Engineer: The target is an SH3 domain-containing protein from Streptomyces, possibly just one domain of it, and the binder is a nanobody, numbered sequentially along its chain.

Target: MVTAPVASALPAQCAKDDTFPVPLAKTVTSNVNLRKAPGTGSASLGILTKGTKYTAHCLAYKGGTNWYYGKVTSGANKGTWGWAAWDYFRD

Starting nanobody: QVQLQESGGGTVQPGGSLKLSCSAAPELDVSKANSGWFRQAPGQEREFVAGIAAIDGATYYADSVKGRFTISRDNAMNAVYLQMNSVKAEDTAVYYCAAMIIVTVGGRREFKFYWGQGTQVTVSS

The two are predicted to dock like this:
């Protein structure tokens, strides 16, 4: 099911130099929390399991690593927007 | 040294049309770049308008412009365009061209971003 299109306005944490001009398709490589904000201290919206599809729209740096902001496109959390540590993804 | 240069901005009446151009320097090959348009009105945050993917040429649009604006790419001219039709007052903004390439440095993926300096579009009667 097709849900929401690309968001018109991104969170403030998405700096100009870190905002992608197209969404980037990603696949989760190991279980990772989807969070309300970048950083491991931010509330989890759910867990993305290995193999989950996700479209990344921007980056933010927090807590020593980069975080993607984007939309889950498969699995139990499909349609949810949130932040996830970039190390848990492959193309 | 300018890597992306926008042109085609100006004043247009509501309901009218305008075509923006984004020319890339030769060292930035648009056929290998993800490219897009963003806009920013006074007092507002920058927002995504349209994008075109390097690999398959897939296009993406913000809901506010879908059906009215068309992004395109001309690899021979090394340029990206934004055709703006049925323009509205809320389309008044500075429009920025952006491009992003993915490079590998030391086995890690890195993103390299390029931005134009912007072109003003004003919709007024």
């Amino acid at each position: 099911m097709v849900t929401a299109p690309v968001a018109s306005a991104l969170p403030a944490q998405c700096a100009k130099d870190d905002t992608f001009p197209v969404p980037l398709a990603k696949t989760v490589t190991s279980n990772v929390n989807l969070r309300k904000a970048p950083g491991t201290g931010s509330a989890s919206l759910g867990i993305l399991t290995k193999g989950t599809k996700y479209t990344a729209h921007c980056l933010a740096y927090k807590g020593g690593t980069n975080w993607y902001y984007g939309k889950v496109t498969s699995g139990a959390n499909k349609g949810t927007w949130g932040w996830a540590a970039w190390d848990y993804f492959r193309d | 040294q300018v890597q992306l240069q926008e042109s085609g901005g100006g004043t247009v009446q509501p309901g009218g049309s305008l075509k923006l151009s984004c020319s890339a320097a030769p060292e930035l090959d648009v056929s290998k770049a993800n490219s897009g348009w963003f806009r920013q009105a006074p007092g507002q945050e920058r927002e995504f308008v349209a994008g075109i993917a390097a690999i398959d040429g897939a296009t993406y649009y913000a809901d506010s412009v879908k059906g009215r604006f068309t992004i395109s790419r001309d690899n021979a001219m090394n340029a990206v365009y934004l055709q703006m039709n049925s323009v509205k007052a809320e389309d008044t903004a500075v429009y920025y061209c952006a491009a992003m390439i993915i490079v590998t440095v030391g086995g890690r993926r890195e993103f390299k971003f390029y931005w134009g300096q912007g072109t003003q579009v004003t919709v007024s009667s």

Where is the site?

Analyst: Mostly on target loops, around Val6 to Leu10 and Asp18 to Pro23, plus Trp86 and the strand residues Leu24, Lys26, Leu59 and Tyr68. All structures and binding effects here are computed, and none has been tested experimentally.

Engineer: Does Ala99→Gly with Phe113→Tyr, both in CDR3, improve binding, or is it a liability?

Analyst: It's a predicted liability. Binder Phe113 lies against target Asp17, Asp18, Thr19 and Phe20, while tyrosine keeps only Phe20. Glycine loses a faint touch on target Pro21. Either mutation could be responsible.

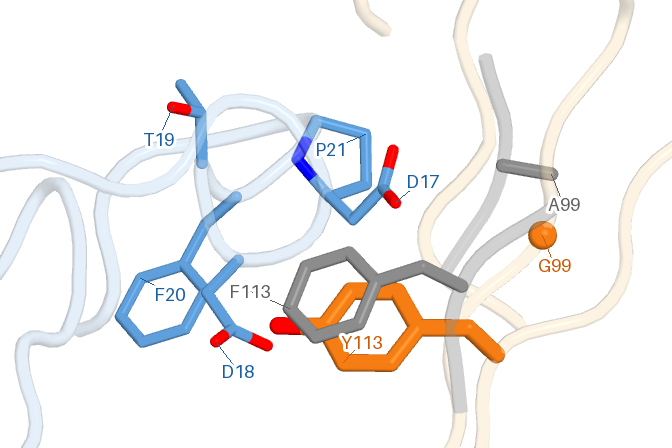
Phe113→Tyr and Ala99→Gly beside target Asp17 to Pro21, with old side chains gray, new ones orange and target residues blue. Dashes in these pictures mark polar contacts in a single prediction; some don't hold up in repeat predictions, and the text doesn't count them.

Engineer: Is Ile52→Met in CDR2 with Phe113→Leu an improvement or a regression?

Analyst: A predicted regression. Either residue at binder position 52 only grazes target Val22, but Leu113 retains just target Asp18, suggesting the ring is missed.

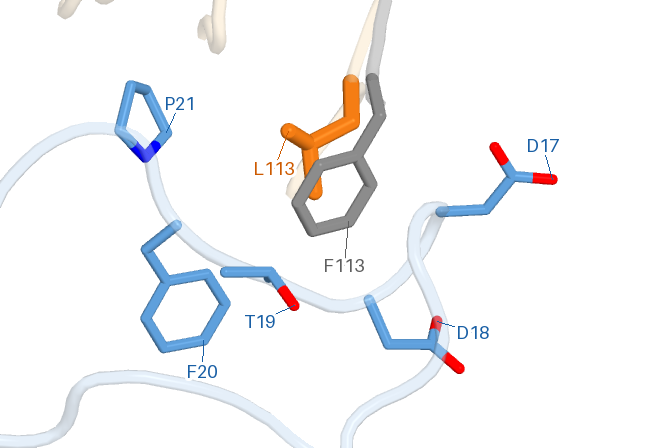
Phe113→Leu beside target Asp17 to Pro21.

Engineer: Is binding lower or higher after Asn34→Asp in CDR1?

Analyst: Higher, as modelled, and this mutant becomes the parent sequence. Both side chains rest on target Val22, so the contacts don't explain why adding a negative charge helps.

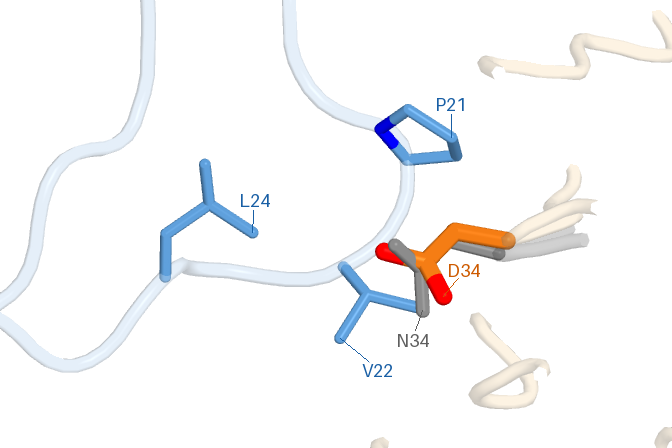
Asn34→Asp near target Pro21, Val22 and Leu24.

Engineer: After Ser35→Asn next door, does the nanobody bind more or less avidly?

Analyst: Apparently neither; predicted binding looks unchanged. Both residues merely brush target Pro21 and Val22, so the parent sequence stays.

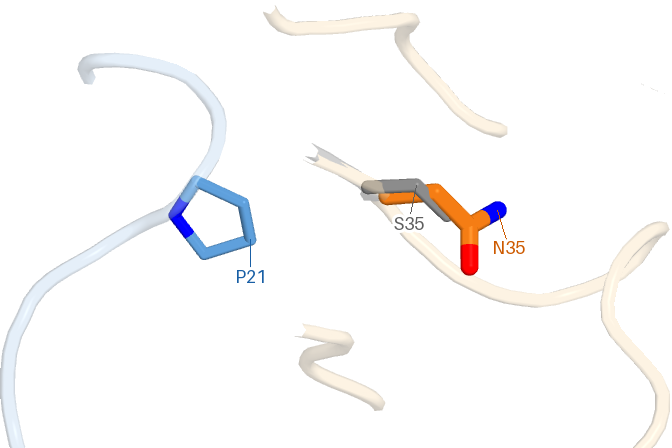
Ser35→Asn near target Pro21.

Engineer: Would you expect Phe113→Leu alone to destabilise the complex?

Analyst: Yes, it's likely destabilised severely. Leucine reaches target Asp17, Thr19 and Pro21 but loses Asp18 and Phe20. A flat aromatic ring probably covers this loop better than a smaller, branched side chain.

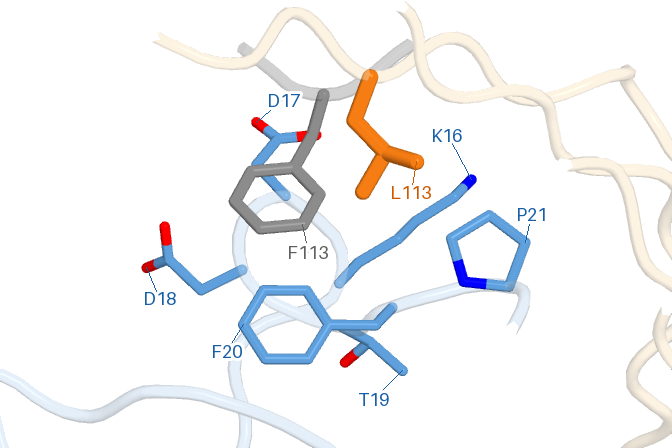
Phe113→Leu beside target Lys16 to Pro21.

Engineer: Do Gly51→Tyr and Tyr60→Phe in CDR2, with Phe111→Gly and Phe113→Ile in CDR3, help or hurt?

Analyst: They're predicted to hurt badly, and no reliable pose emerges. In the parent sequence, Gly51 skims target Pro21 and Val22, Tyr60 covers Val22 and Pro23, and Phe111 meets Phe20, Leu24, Leu59 and Trp86. Removing both CDR3 phenylalanines is a plausible cause, though none of these mutations is isolated.

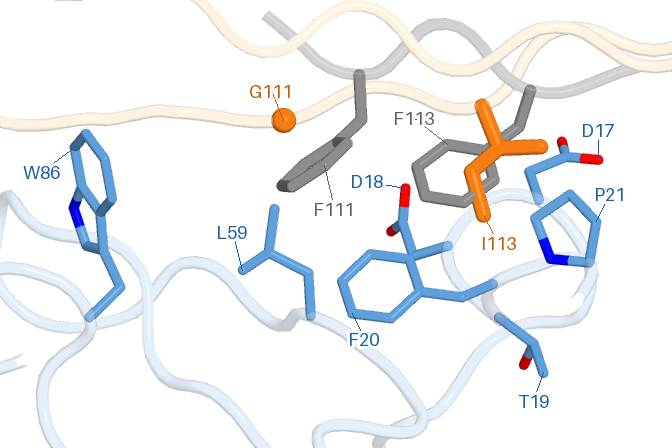
Phe113→Ile and Phe111→Gly with target Asp17 to Pro21, Leu59 and Trp86.

Engineer: Is Asp34→Met with Ser35→Tyr a step forward or back?

Analyst: A large predicted step back, with the binder's placement uncertain. The original small residues sit by target Val22, so bulkier ones may crowd it.

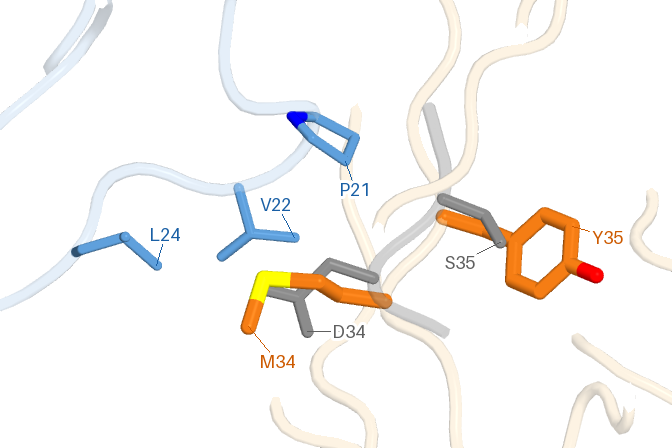
Asp34→Met and Ser35→Tyr near target Pro21, Val22 and Leu24.

Engineer: Is binding lower or higher after Phe111→Tyr?

Analyst: Essentially the same in the prediction, so it isn't kept. Tyrosine preserves the hydrophobic contacts, adds packing on target Tyr68, and hydrogen-bonds to target Lys26 and Tyr68. Those bonds may only repay the cost of taking a hydroxyl out of water.

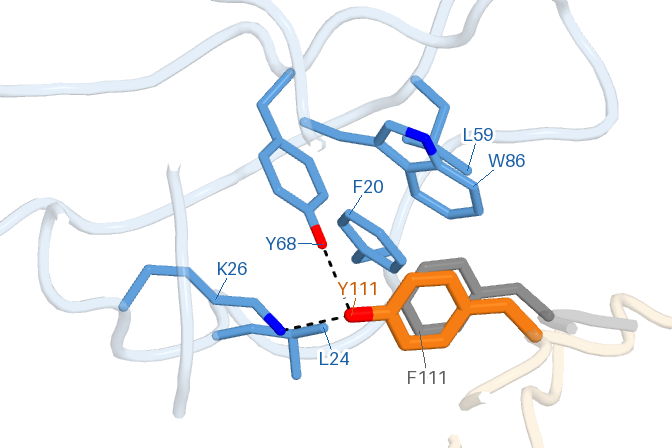
Phe111→Tyr among target Phe20, Leu24, Lys26, Leu59, Tyr68 and Trp86.

Engineer: After Asp34→Pro with Gly51→Asp, is binding more or less avid?

Analyst: Much less avid, the modelling suggests, with no dependable pose. Both binder positions border target Val22. Proline could distort CDR1, or aspartate could force a charge against a nonpolar surface.

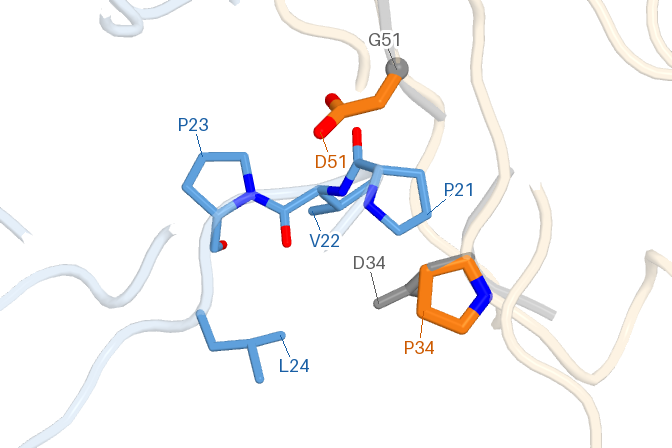
Asp34→Pro and Gly51→Asp laid onto the earlier design's pose, near target Pro21 to Leu24.

Engineer: Would you expect Ala99→Gly with Phe113→Leu to destabilise the complex?

Analyst: Yes, it's likely much less stable. Gly99 still grazes target Pro21, but Leu113 gives up target Thr19 and Phe20, and binder Phe111 loses target Trp86. The leucine fares similarly alone, so it could account for this.

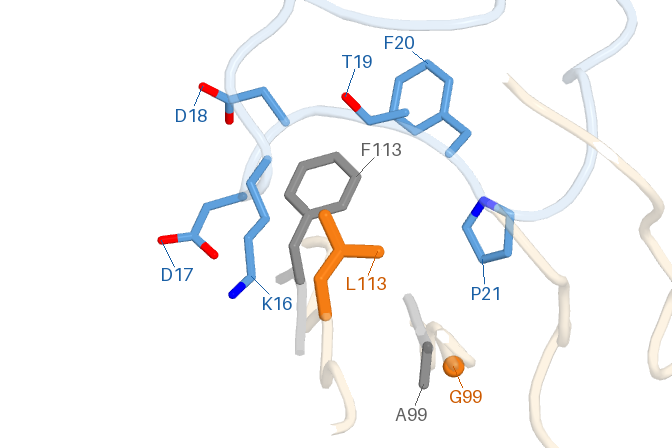
Phe113→Leu and Ala99→Gly beside target Lys16 to Pro21.

Engineer: Does Thr59→Arg in CDR2 improve binding, or is it a liability?

Analyst: Neither; it's predicted to be neutral and isn't kept. Neither side chain holds a lasting contact with the target.

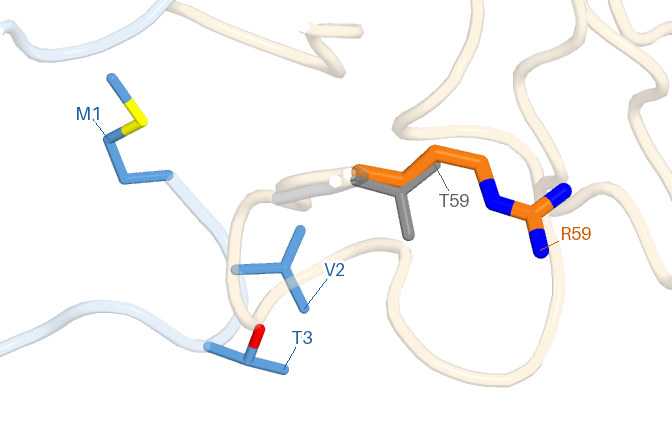
Thr59→Arg with target Met1, Val2 and Thr3.

Engineer: Is Met100→Ser with Phe111→Trp, both in CDR3, an improvement or a regression?

Analyst: A predicted improvement, and the new parent sequence. Trp111 keeps the phenylalanine's contacts and hydrogen-bonds to target Tyr68. Ser100 retains target Pro21 but releases Phe20. The smaller residue may make room for the larger ring, though their contributions can't be separated.

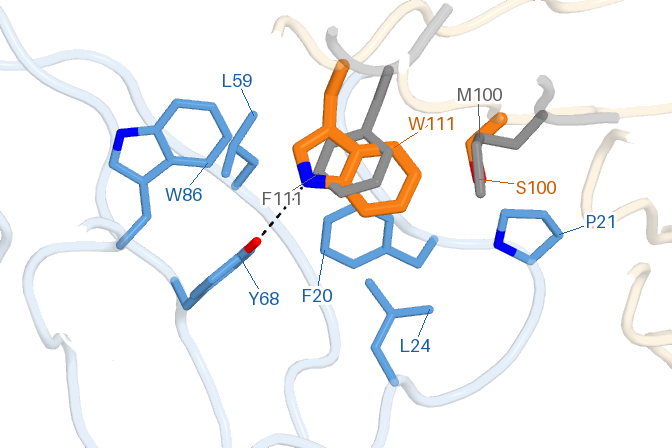
Phe111→Trp and Met100→Ser among target Phe20, Pro21, Leu24, Leu59, Tyr68 and Trp86.

Engineer: Is binding lower or higher after Asp34→Met with Trp111→Ile?

Analyst: Far lower, by prediction, and the pose is unresolved. Isoleucine lacks tryptophan's broad ring and its hydrogen-bond donor for target Tyr68. Methionine beside target Val22 also appears in an earlier poor mutant, so either may be to blame.

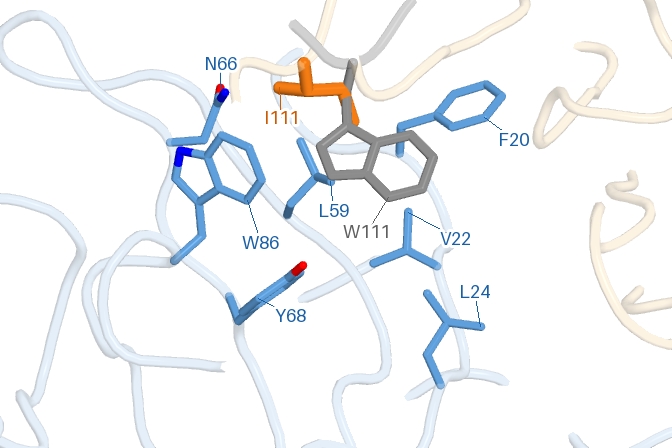
Trp111→Ile with target Phe20, Val22, Leu24, Leu59, Asn66, Tyr68 and Trp86.

Engineer: After Ile102→Trp in CDR3, does it bind more or less avidly?

Analyst: Less avidly, the prediction suggests. Isoleucine hardly reaches target Trp86, while tryptophan presses against it. That added contact doesn't explain the decline; the bulk may strain the binder's loop.

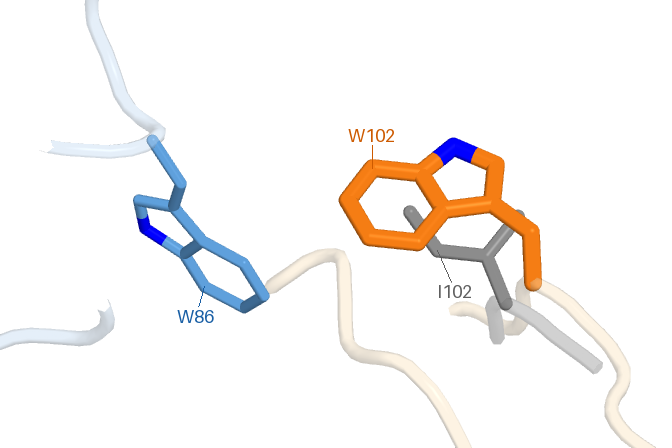
Ile102→Trp beside target Trp86.

Engineer: Would you expect Thr59→Ser to destabilise the complex?

Analyst: No, stability likely stays the same, as does the parent sequence. Like threonine and arginine, serine at this binder position has no persistent target partner.

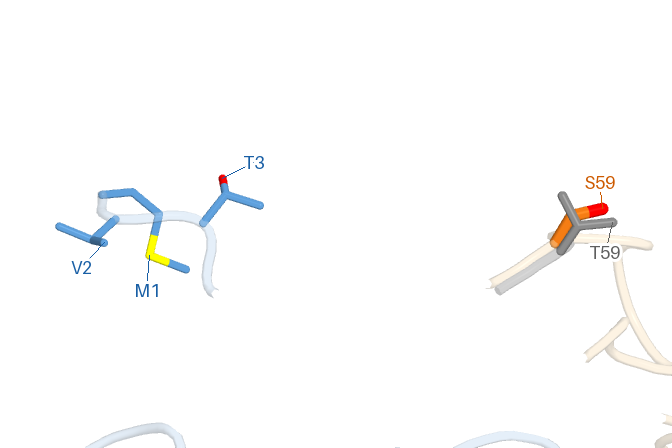
Thr59→Ser with target Met1, Val2 and Thr3.

Engineer: Does combining Ser35→Asn, Ile55→Lys in CDR2, and Ile101→Arg and Ile102→Leu in CDR3 help or hurt?

Analyst: It's predicted to help, and all four enter the parent sequence. Leu102 settles against target Trp86, and binder Glu47 gains contact with target Ser8. Asn35 still only brushes target Pro21 and Val22, while positions 55 and 101 stay unengaged before and after. Leucine's fit is a tempting explanation, but it isn't tested alone.

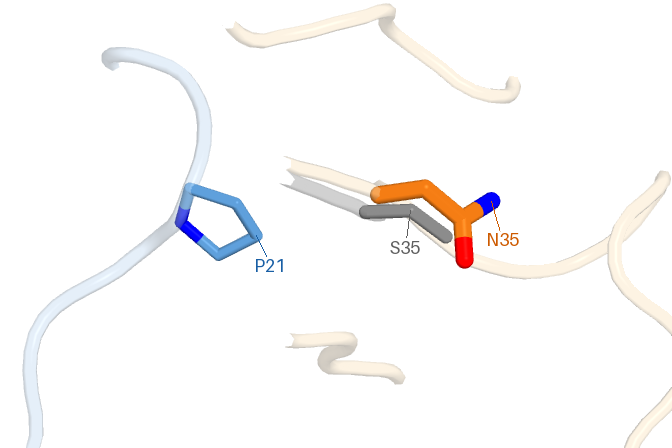
Ser35→Asn near target Pro21.

Engineer: Is Trp111→Leu an improvement or a regression?

Analyst: A predicted regression. Leucine holds none of tryptophan's contacts with target Phe20, Leu24, Leu59, Tyr68 and Trp86. The pose shifts, binder Leu102 leaves target Trp86, and framework residues gain contacts around target Ala9 to Ala12. The ring appears to anchor CDR3.

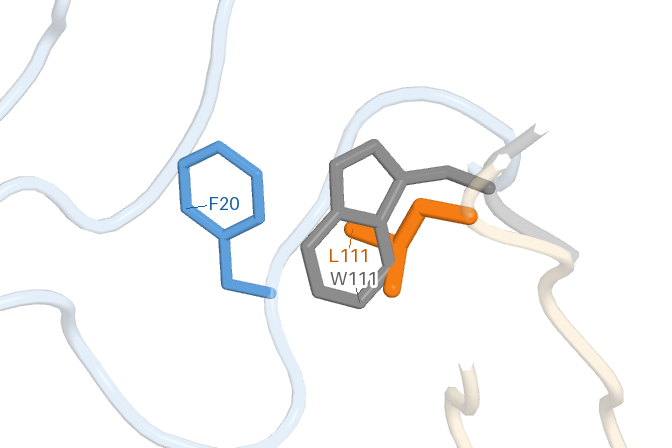
Trp111→Leu near target Phe20, with the old binder laid onto the new pose.

Engineer: Which design is best overall?

Analyst: The one carrying Asn34→Asp, Ser35→Asn, Ile55→Lys, Met100→Ser, Ile101→Arg, Ile102→Leu and Phe111→Trp. It has a confidently modelled interface and far better predicted binding than the start.

Its sequence: QVQLQESGGGTVQPGGSLKLSCSAAPELDVSKADNGWFRQAPGQEREFVAGIAAKDGATYYADSVKGRFTISRDNAMNAVYLQMNSVKAEDTAVYYCAASRLVTVGGRREWKFYWGQGTQVTVSS

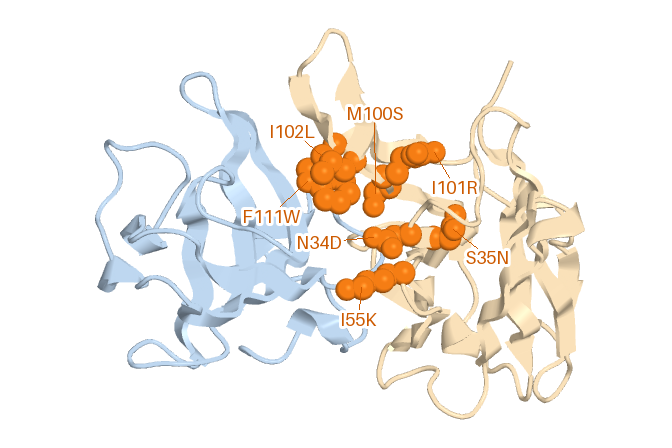
The whole final complex, target pale blue and binder pale orange, with side chains that differ from the start as orange spheres.

Engineer: So what does this target want from a binder?

Analyst: The predictions favor two aromatic anchors in CDR3. Binder position 111 needs a ring against target Phe20, Leu24, Leu59, Tyr68 and Trp86, with tryptophan doing best when paired with Ser100. Position 113 favors phenylalanine across target Asp18 to Phe20. Position 34 prefers aspartate beside target Val22, and the best design has leucine at 102 against target Trp86.

Around these, binder Tyr60 covers target Val22 and Pro23, framework Phe38 meets target Leu10, Thr19 and Pro21, and Phe48 makes a backbone hydrogen bond with target Ser8. Binder position 59 tolerates both substitutions tried.

The predictions argue against aliphatic replacements at 111 or 113 and tryptophan at 102. Bulky residues at 34, 35 or 51, proline at 34 and aspartate at 51 also look risky, though they appear only in combinations.